Edits to a minibinder against a DJ-1/PfpI domain-containing protein

The surface this binder covered was built mostly from loops, bordered by helices and short strands, and mixed charged side chains with hydrophobic ones. It belongs to a DJ-1/PfpI domain-containing protein from a Nitrospinota bacterium, and the sequence shown may be just one domain.

Target: MAKNILMVIAPENFRDEELNHPREEFLAKGADITIASTQKGVAAGMLGHKENVDNTLEDVAGKTFDAVVIVGGRGSPTHLWDNALLHDIVRRHLELGKLVCSICLSGAVLAKAGILKGVDATVWKEEDSLKVFSECGAHFIDKPVVVSGNIITGRGPFAAREFGQTIISELVN

Starting 70-residue minibinder: QLTVDELIEMMDEIAYSMFEEAGIEDEDEMEQLYFNVYVEFAELREKHGGELSDEEKARLIEEATRKVLQ

Predicted complex (target, then binder):
Amino acid sequence: MAKNILMVIAPENFRDEELNHPREEFLAKGADITIASTQKGVAAGMLGHKENVDNTLEDVAGKTFDAVVIVGGRGSPTHLWDNALLHDIVRRHLELGKLVCSICLSGAVLAKAGILKGVDATVWKEEDSLKVFSECGAHFIDKPVVVSGNIITGRGPFAAREFGQTIISELVN
Amino acid sequence: QLTVDELIEMMDEIAYSMFEEAGIEDEDEMEQLYFNVYVEFAELREKHGGELSDEEKARLIEEATRKVLQ
């Protein structure tokens, strides 16, 4: 059966390849993809990719996906890190036994949602993101991709394709 | 117009060459510097305000990389 994947991006300055490369891997395996952001309309990536977003986080909050995948980029601290609705979506999907995934700076979303306490995970390695991991009790692992049960994290853009491959492999076995 | 992947290839060629000239060989250091090149390029692109020619993209990548290597 086709898997249904939610990909969340910031409305500006999401990391282009962290959307595009995992999406390519998901589509190659026949997954259905829903893109959501904090607002509808054109979202602009850091490298100029334009994504037309048809769903807000409010539009998808009551829906259940096989995986929630949070794209990183410089827009994540501004728009995603402290988004309470996104935290609720993350926690609910984990409680339902679904995959919850983040890459790059968006690892801080998972940490701030409270699901990384004592959990091995990776995040873009910089002062602010590592501070969030430490404060939220996450065990930072400096690897391209880390799998901890249903939580899958990618370190950054160079890991984007491996991150996507890992997610879809876990979904389709 | 370059695709995102083609732009990434351009950034790889320019930034990698400049990192090599600066003596950078450590893989972890390279990843950090390269992420910062993307951040600087995105900021320069925003200031530019319009579409960039391929030559302008290359020039801004070089400028971004120089800032990162300072």
């Amino acid at each position: 059966m086709a898997k249904n994947i939610l990909m969340v991006i910031a409305p500006e300055n999401f990391r282009d390849e962290e959307l595009n490369h995992p999406r390519e891997e998901f589509l190659a395996k026949g997954a259905d993809i829903t893109i959501a952001s904090t607002q509808k309309g054109v979202a602009a990536g850091m490298l100029g990719h334009k994504e037309n977003v048809d769903n807000t986080l409010e539009d998808v909050a009551g829906k259940t996906f096989d995986a929630v995948v949070i794209v990183g980029g410089r827009g994540s601290p501004t728009h995603l890190w402290d988004n309470a609705l996104l935290h609720d979506i993350v926690r609910r999907h984990l409680e339902l036994g679904k995959l919850v995934c983040s890459i790059c700076l968006s690892g801080a979303v998972l940490a701030k949602a409270g699901i990384l306490k004592g959990v091995d995970a990776t995040v873009w390695k910089e002062e602010d993101s590592l501070k969030v991991f430490s404060e939220c009790g996450a065990h930072f692992i400096d690897k391209p991709v880390v799998v901890s049960g249903n939580i899958i994290t990618g370190r950054g853009p160079f890991a984007a394709r491996e991150f996507g491959q890992t997610i879809i492999s876990e979904l389709v076995n | 117009q370059l695709t995102v992947d083609e732009l990434i290839e351009m950034m790889d060629e320019i930034a990698y060459s400049m990192f090599e000239e600066a003596g950078i060989e450590d893989e972890d250091e390279m990843e950090q510097l390269y992420f910062n090149v993307y951040v600087e390029f995105a900021e320069l692109r925003e200031k530019h305000g319009g579409e960039l020619s391929d030559e302008e993209k290359a020039r801004l990548i070089e400028e971004a990389t120089r800032k990162v290597l300072q």

All structures and binding effects here came from computation, and none was measured. Each candidate was made from the current lead and compared with it. Edits always refer to binder residues. The first lead was the starting design, which could not be placed reliably on the target.

1. L7→E + Y34→R + Y38→F was predicted to be damaging. It put charges into the binder's first and second helices and removed a hydroxyl from the second. Neither version had a dependable pose, so contacts could not explain the result.

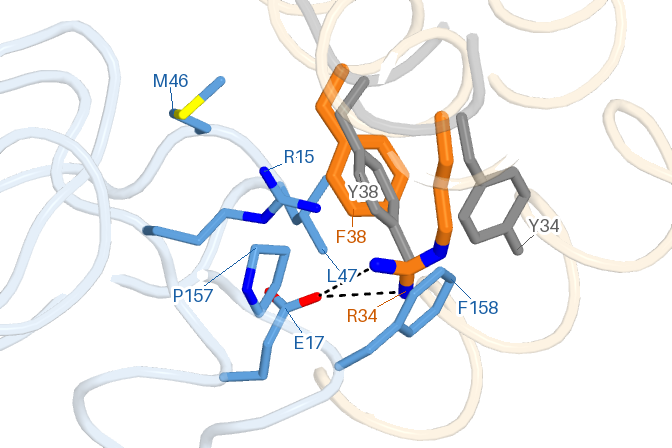
Y38→F and Y34→R near target R15, E17, L47 and F158, with old side chains gray, new ones orange and target residues blue. Here and below, any dashes link polar atoms that lie close in one sampled model; the description keeps to bonds found in a majority of the models.

2. With F35→I + A42→I + R45→E, predicted affinity was lower. The second helix lost a ring, gained a branched side chain and had a charge reversed, but its placement stayed uncertain and no one edit could be blamed.

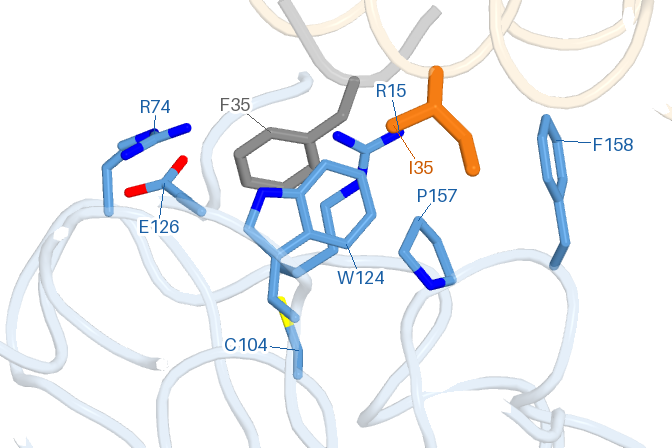
F35→I with target R15, C104, W124 and P157.

3. V4→T + R45→K was computed to be unfavorable. Threonine made a first-helix position more polar, while lysine kept the positive charge in the second. Again there was no trustworthy pose to interpret.

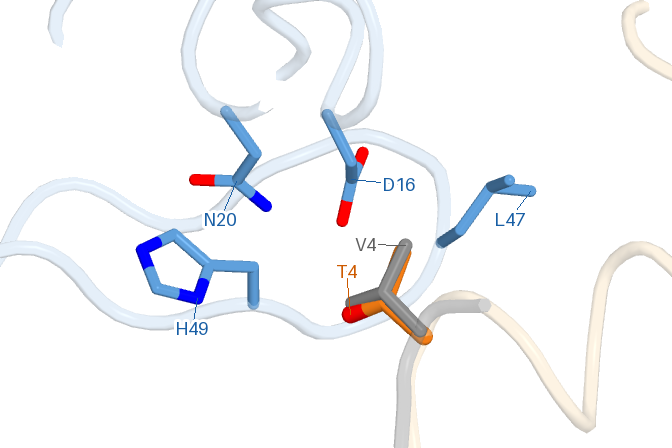
V4→T with target D16, N20, L47 and H49.

4. The modelled interaction got weaker with D5→E + Y34→R. One edit lengthened an acid in the first helix and the other replaced a ring with a positive charge. The binding arrangement remained unresolved.

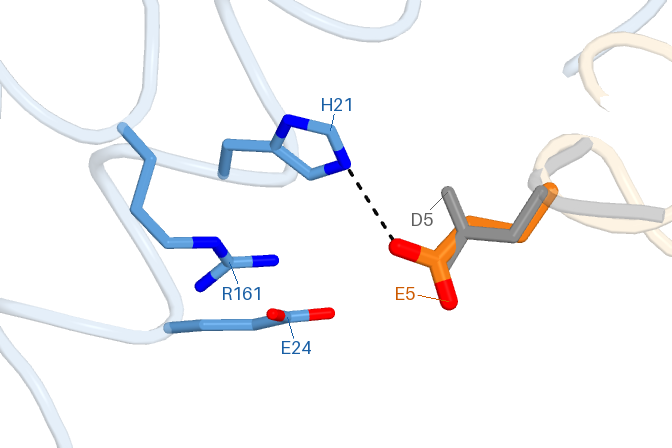
D5→E with target H21, E24 and R161.

5. V4→A + F35→L decreased predicted affinity. Both edits shrank hydrophobic side chains, one in each helix. Less buried surface would be a plausible cause, but no reliable contacts supported it.

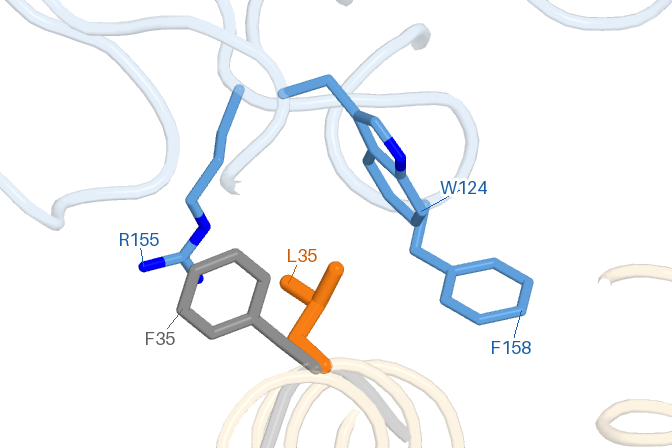
F35→L with target W124, R155 and F158, the old binder laid onto the new pose.

6. I8→Y + E31→Y was predicted to be damaging. Large rings replaced a branched hydrophobe in the first helix and an acid in the second, without settling the binder's position. The starting design remained the current lead.

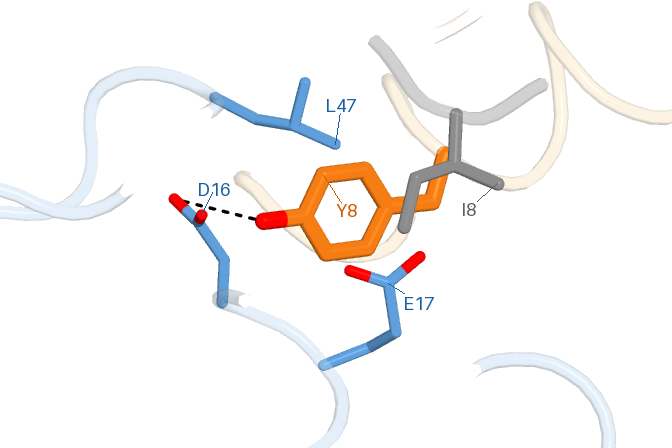
I8→Y with target D16, E17 and L47.

7. V4→I + F41→Y was predicted to be advantageous, and a well-defined pose appeared. In the first helix, I4 rested against target D16, L47 and H49, while Y41 in the second also met L47. Isoleucine's extra carbon may have helped the two helices enclose that leucine, though the edits were not separated. This became the current lead.

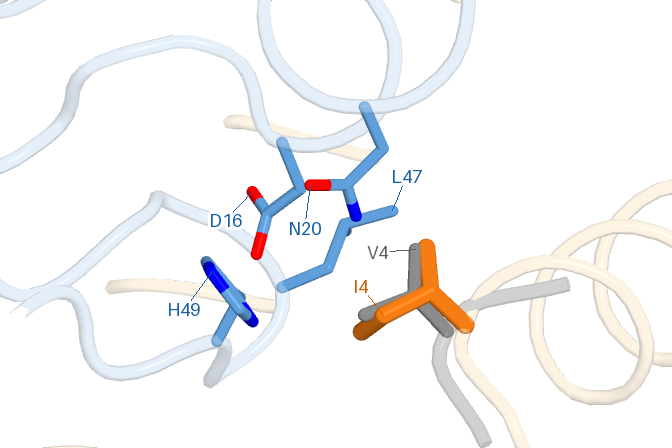
V4→I with target D16, N20, L47 and H49.

8. For F35→I + A42→D, predicted affinity was far lower, and the pose became unreliable. Both sites lay in the second helix. F35 had nestled among target R15, C104, W124 and P157, and A42 had sat against target M46. Isoleucine probably could not fill the ring's space, and aspartate would have put a charge against methionine. Either could have caused the loss.

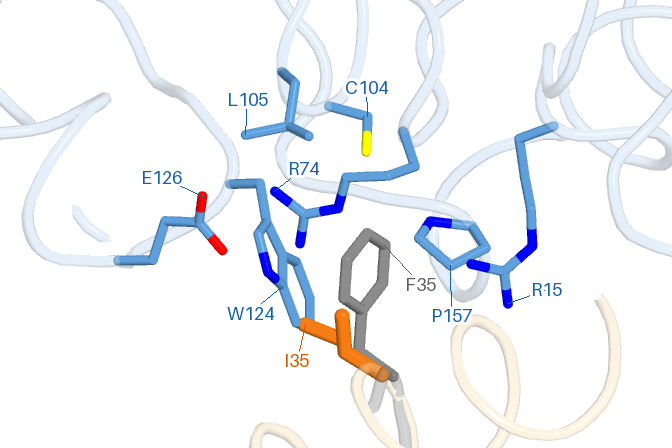
F35→I with target R15, C104, W124 and P157, the variant laid onto the earlier design's pose.

9. Y41→I + R45→I was computed to be strongly unfavorable and left no dependable pose. Y41 had covered target L47, while R45, one helical turn along, had hydrogen-bonded to the backbone of target G45 and leaned on G48. Isoleucine offers neither a broad ring nor a side-chain hydrogen-bond donor, which may explain the drop.

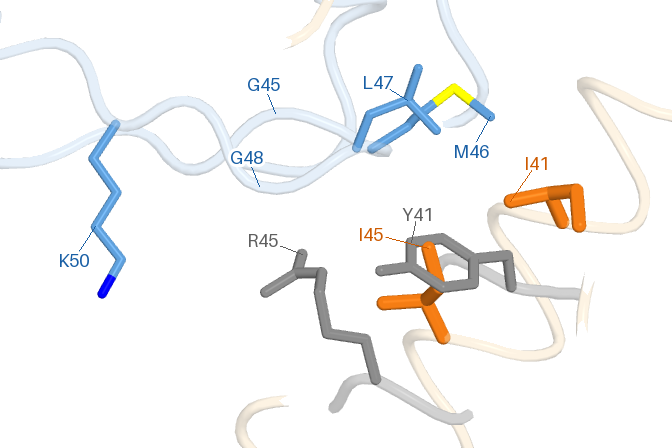
R45→I and Y41→I with target G45, M46, L47 and G48.

10. The modelled interaction got much stronger with Y38→V + G50→D. In the second helix, Y38 had touched target R15, E17 and L47, whereas V38 kept R15 and L47 and exchanged E17 for M46. Binder V39 also reached M46, and F35 gained target L105 while losing R15, suggesting that the smaller residue let the helix reseat. In the following loop, glycine had made no lasting contact, but D50 formed a salt bridge with target K50. Either edit might have driven the gain, and both were carried forward.

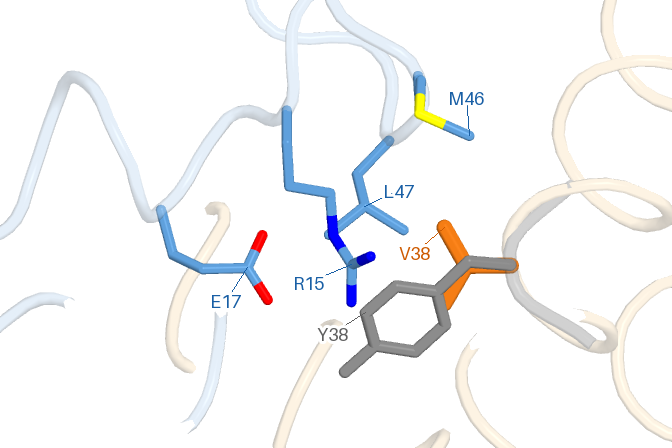
Y38→V with target R15, E17, M46 and L47.

11. Predicted affinity decreased sharply with L7→K + R45→I. K7 retained leucine's contact with target L47 and added a hydrogen bond to its backbone. However, first-helix neighbors I4, I8 and M11 all lost L47, with I4 picking up target N20. Position 45 only grazed target M46, L47 and G48 before and after. The likeliest reading was that lysine disrupted a hydrophobic cluster worth more than the new bond.

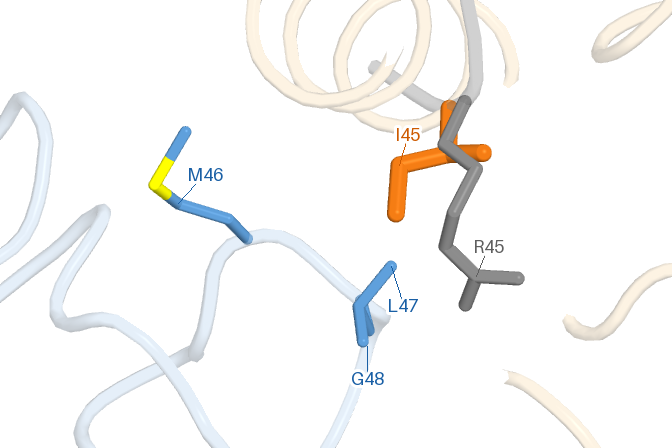
R45→I with target M46, L47 and G48.

12. E31→D + Q32→A was computed to be unfavorable. Early in the second helix, D31 still met target F158, as glutamate had. Q32 had lain against target W124 and hydrogen-bonded to the backbone of K125, whereas alanine merely brushed W124. Binder D28 also came close to target D142. The missing bond and this pairing of like charges could both have contributed.

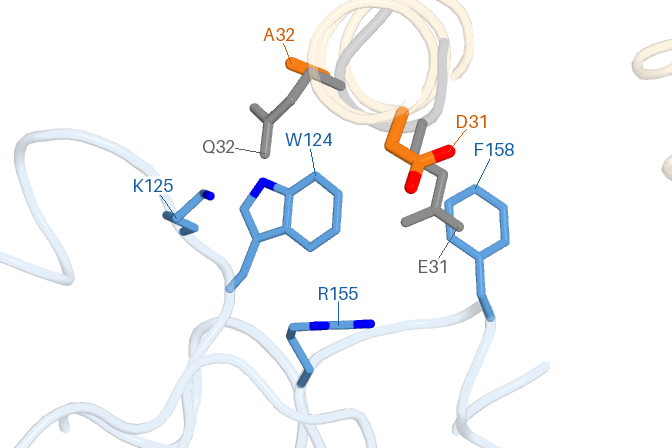
E31→D and Q32→A with target W124, K125, R155 and F158.

13. Predicted affinity increased with Y34→A + V39→T + E46→K, all in the second helix. A34 kept tyrosine's contact with target F158, so the ring seemed dispensable. V39 had pressed on target M46, while T39 only skimmed M46 and R74. Binder E46 had lacked a steady partner, and K46 lightly touched target E12 and N13. A positive charge near E12 may have helped, but such faint contacts did not clearly explain the gain. This became the current lead.

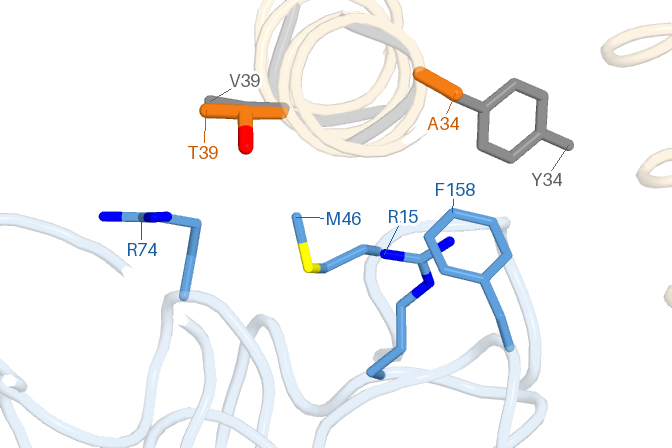
V39→T and Y34→A with target R15, M46, R74 and F158.

14. A34→V + F35→Y gave lower predicted affinity. Valine lost alanine's contact with target F158. Y35 kept target C104, W124 and P157 but no longer met L105, and binder M11 came away from L47. The added hydroxyl may have fitted this pocket poorly, or valine, which is less suited to helices than alanine, may have disturbed the local fit.

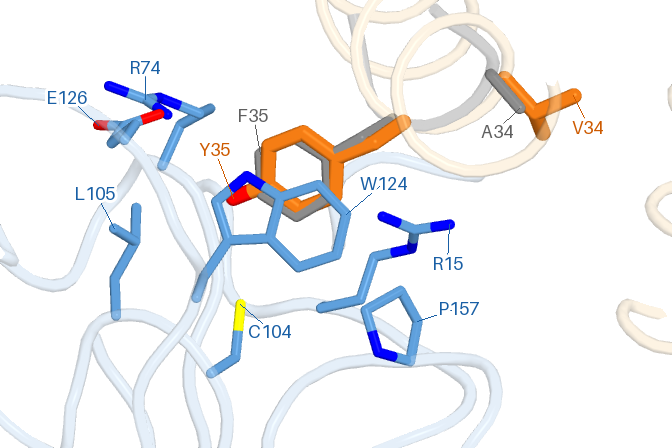
F35→Y and A34→V with target C104, L105, W124 and P157.

15. I8→Y + R45→H + K46→I was predicted to be very damaging, despite several new contacts. Y8 kept target E17 and hydrogen-bonded to it, but gave up L47. H45 turned arginine's glancing contacts into packing on target M46 and L47, plus a bond to the M46 backbone. I46 settled against target N13, M46 and R74, leaving E12. The binder shifted, with F35 and V38 gaining target F158 and I4 gaining N20. Meanwhile I4 lost L47 and H49, and D5 lost its hydrogen bond to target H21. Dislodging the first helix apparently outweighed the gains.

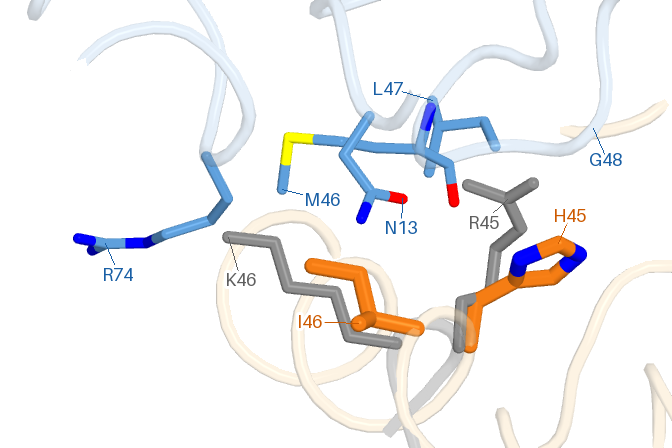
R45→H and K46→I with target N13, M46, L47 and R74, the old binder laid onto the new pose.

16. Y41→F + D50→H was predicted to be tolerated, with essentially no change. F41 covered target L47 as tyrosine had. H50 lost the salt bridge to target K50, while binder R45 gained hydrogen bonds to the backbones of target G45 and M46, possibly compensating. Neither the hydroxyl nor the salt bridge looked essential. The current lead was retained.

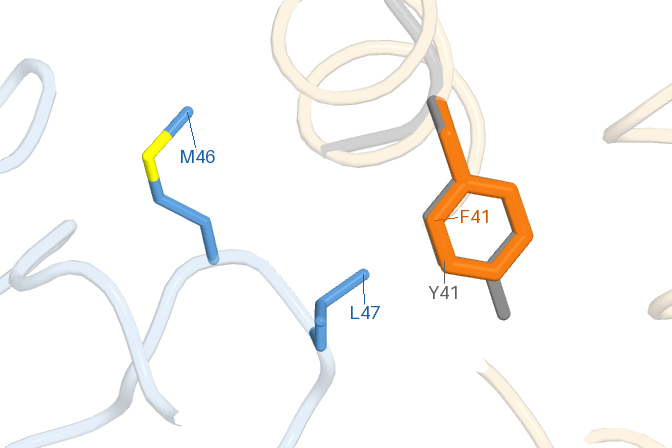
Y41→F with target M46 and L47.

The best design overall was candidate 13, carrying V4→I + Y34→A + Y38→V + V39→T + F41→Y + E46→K + G50→D. Its interface was confidently modelled, and its predicted affinity was far higher than that of the start.

Final design: QLTIDELIEMMDEIAYSMFEEAGIEDEDEMEQLAFNVVTEYAELRKKHGDELSDEEKARLIEEATRKVLQ

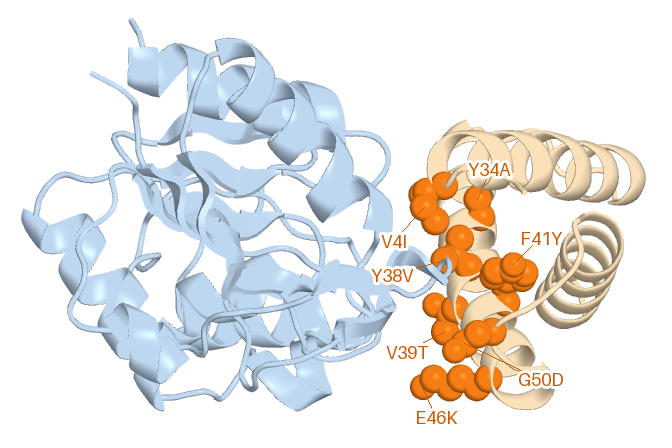
The whole final complex, with the target pale blue, the binder pale orange and side chains that differ from the start as orange spheres.

The predictions favored a binder that covered two largely hydrophobic sites. Around target L47, they preferred aliphatic I4, L7, I8 and M11 and an aromatic ring at 41, with compact V38 and A42 against target M46. At the pocket formed by target C104, L105, W124 and P157, they preferred phenylalanine at 35, with A34 and E31 against nearby F158. Polar contacts lined the edges: binder Q32 to the target K125 backbone, D5 to target H21, and the apparently replaceable D50 to target K50.

Disfavored candidates included those with a charge at 7 or 42, tyrosine at 8, a shortened side chain at 32, or a replacement for F35 or R45. These edits always came with others, so each warning is tentative. Above all, the predictions argued against gaining new hydrogen bonds at the cost of the packing around target L47.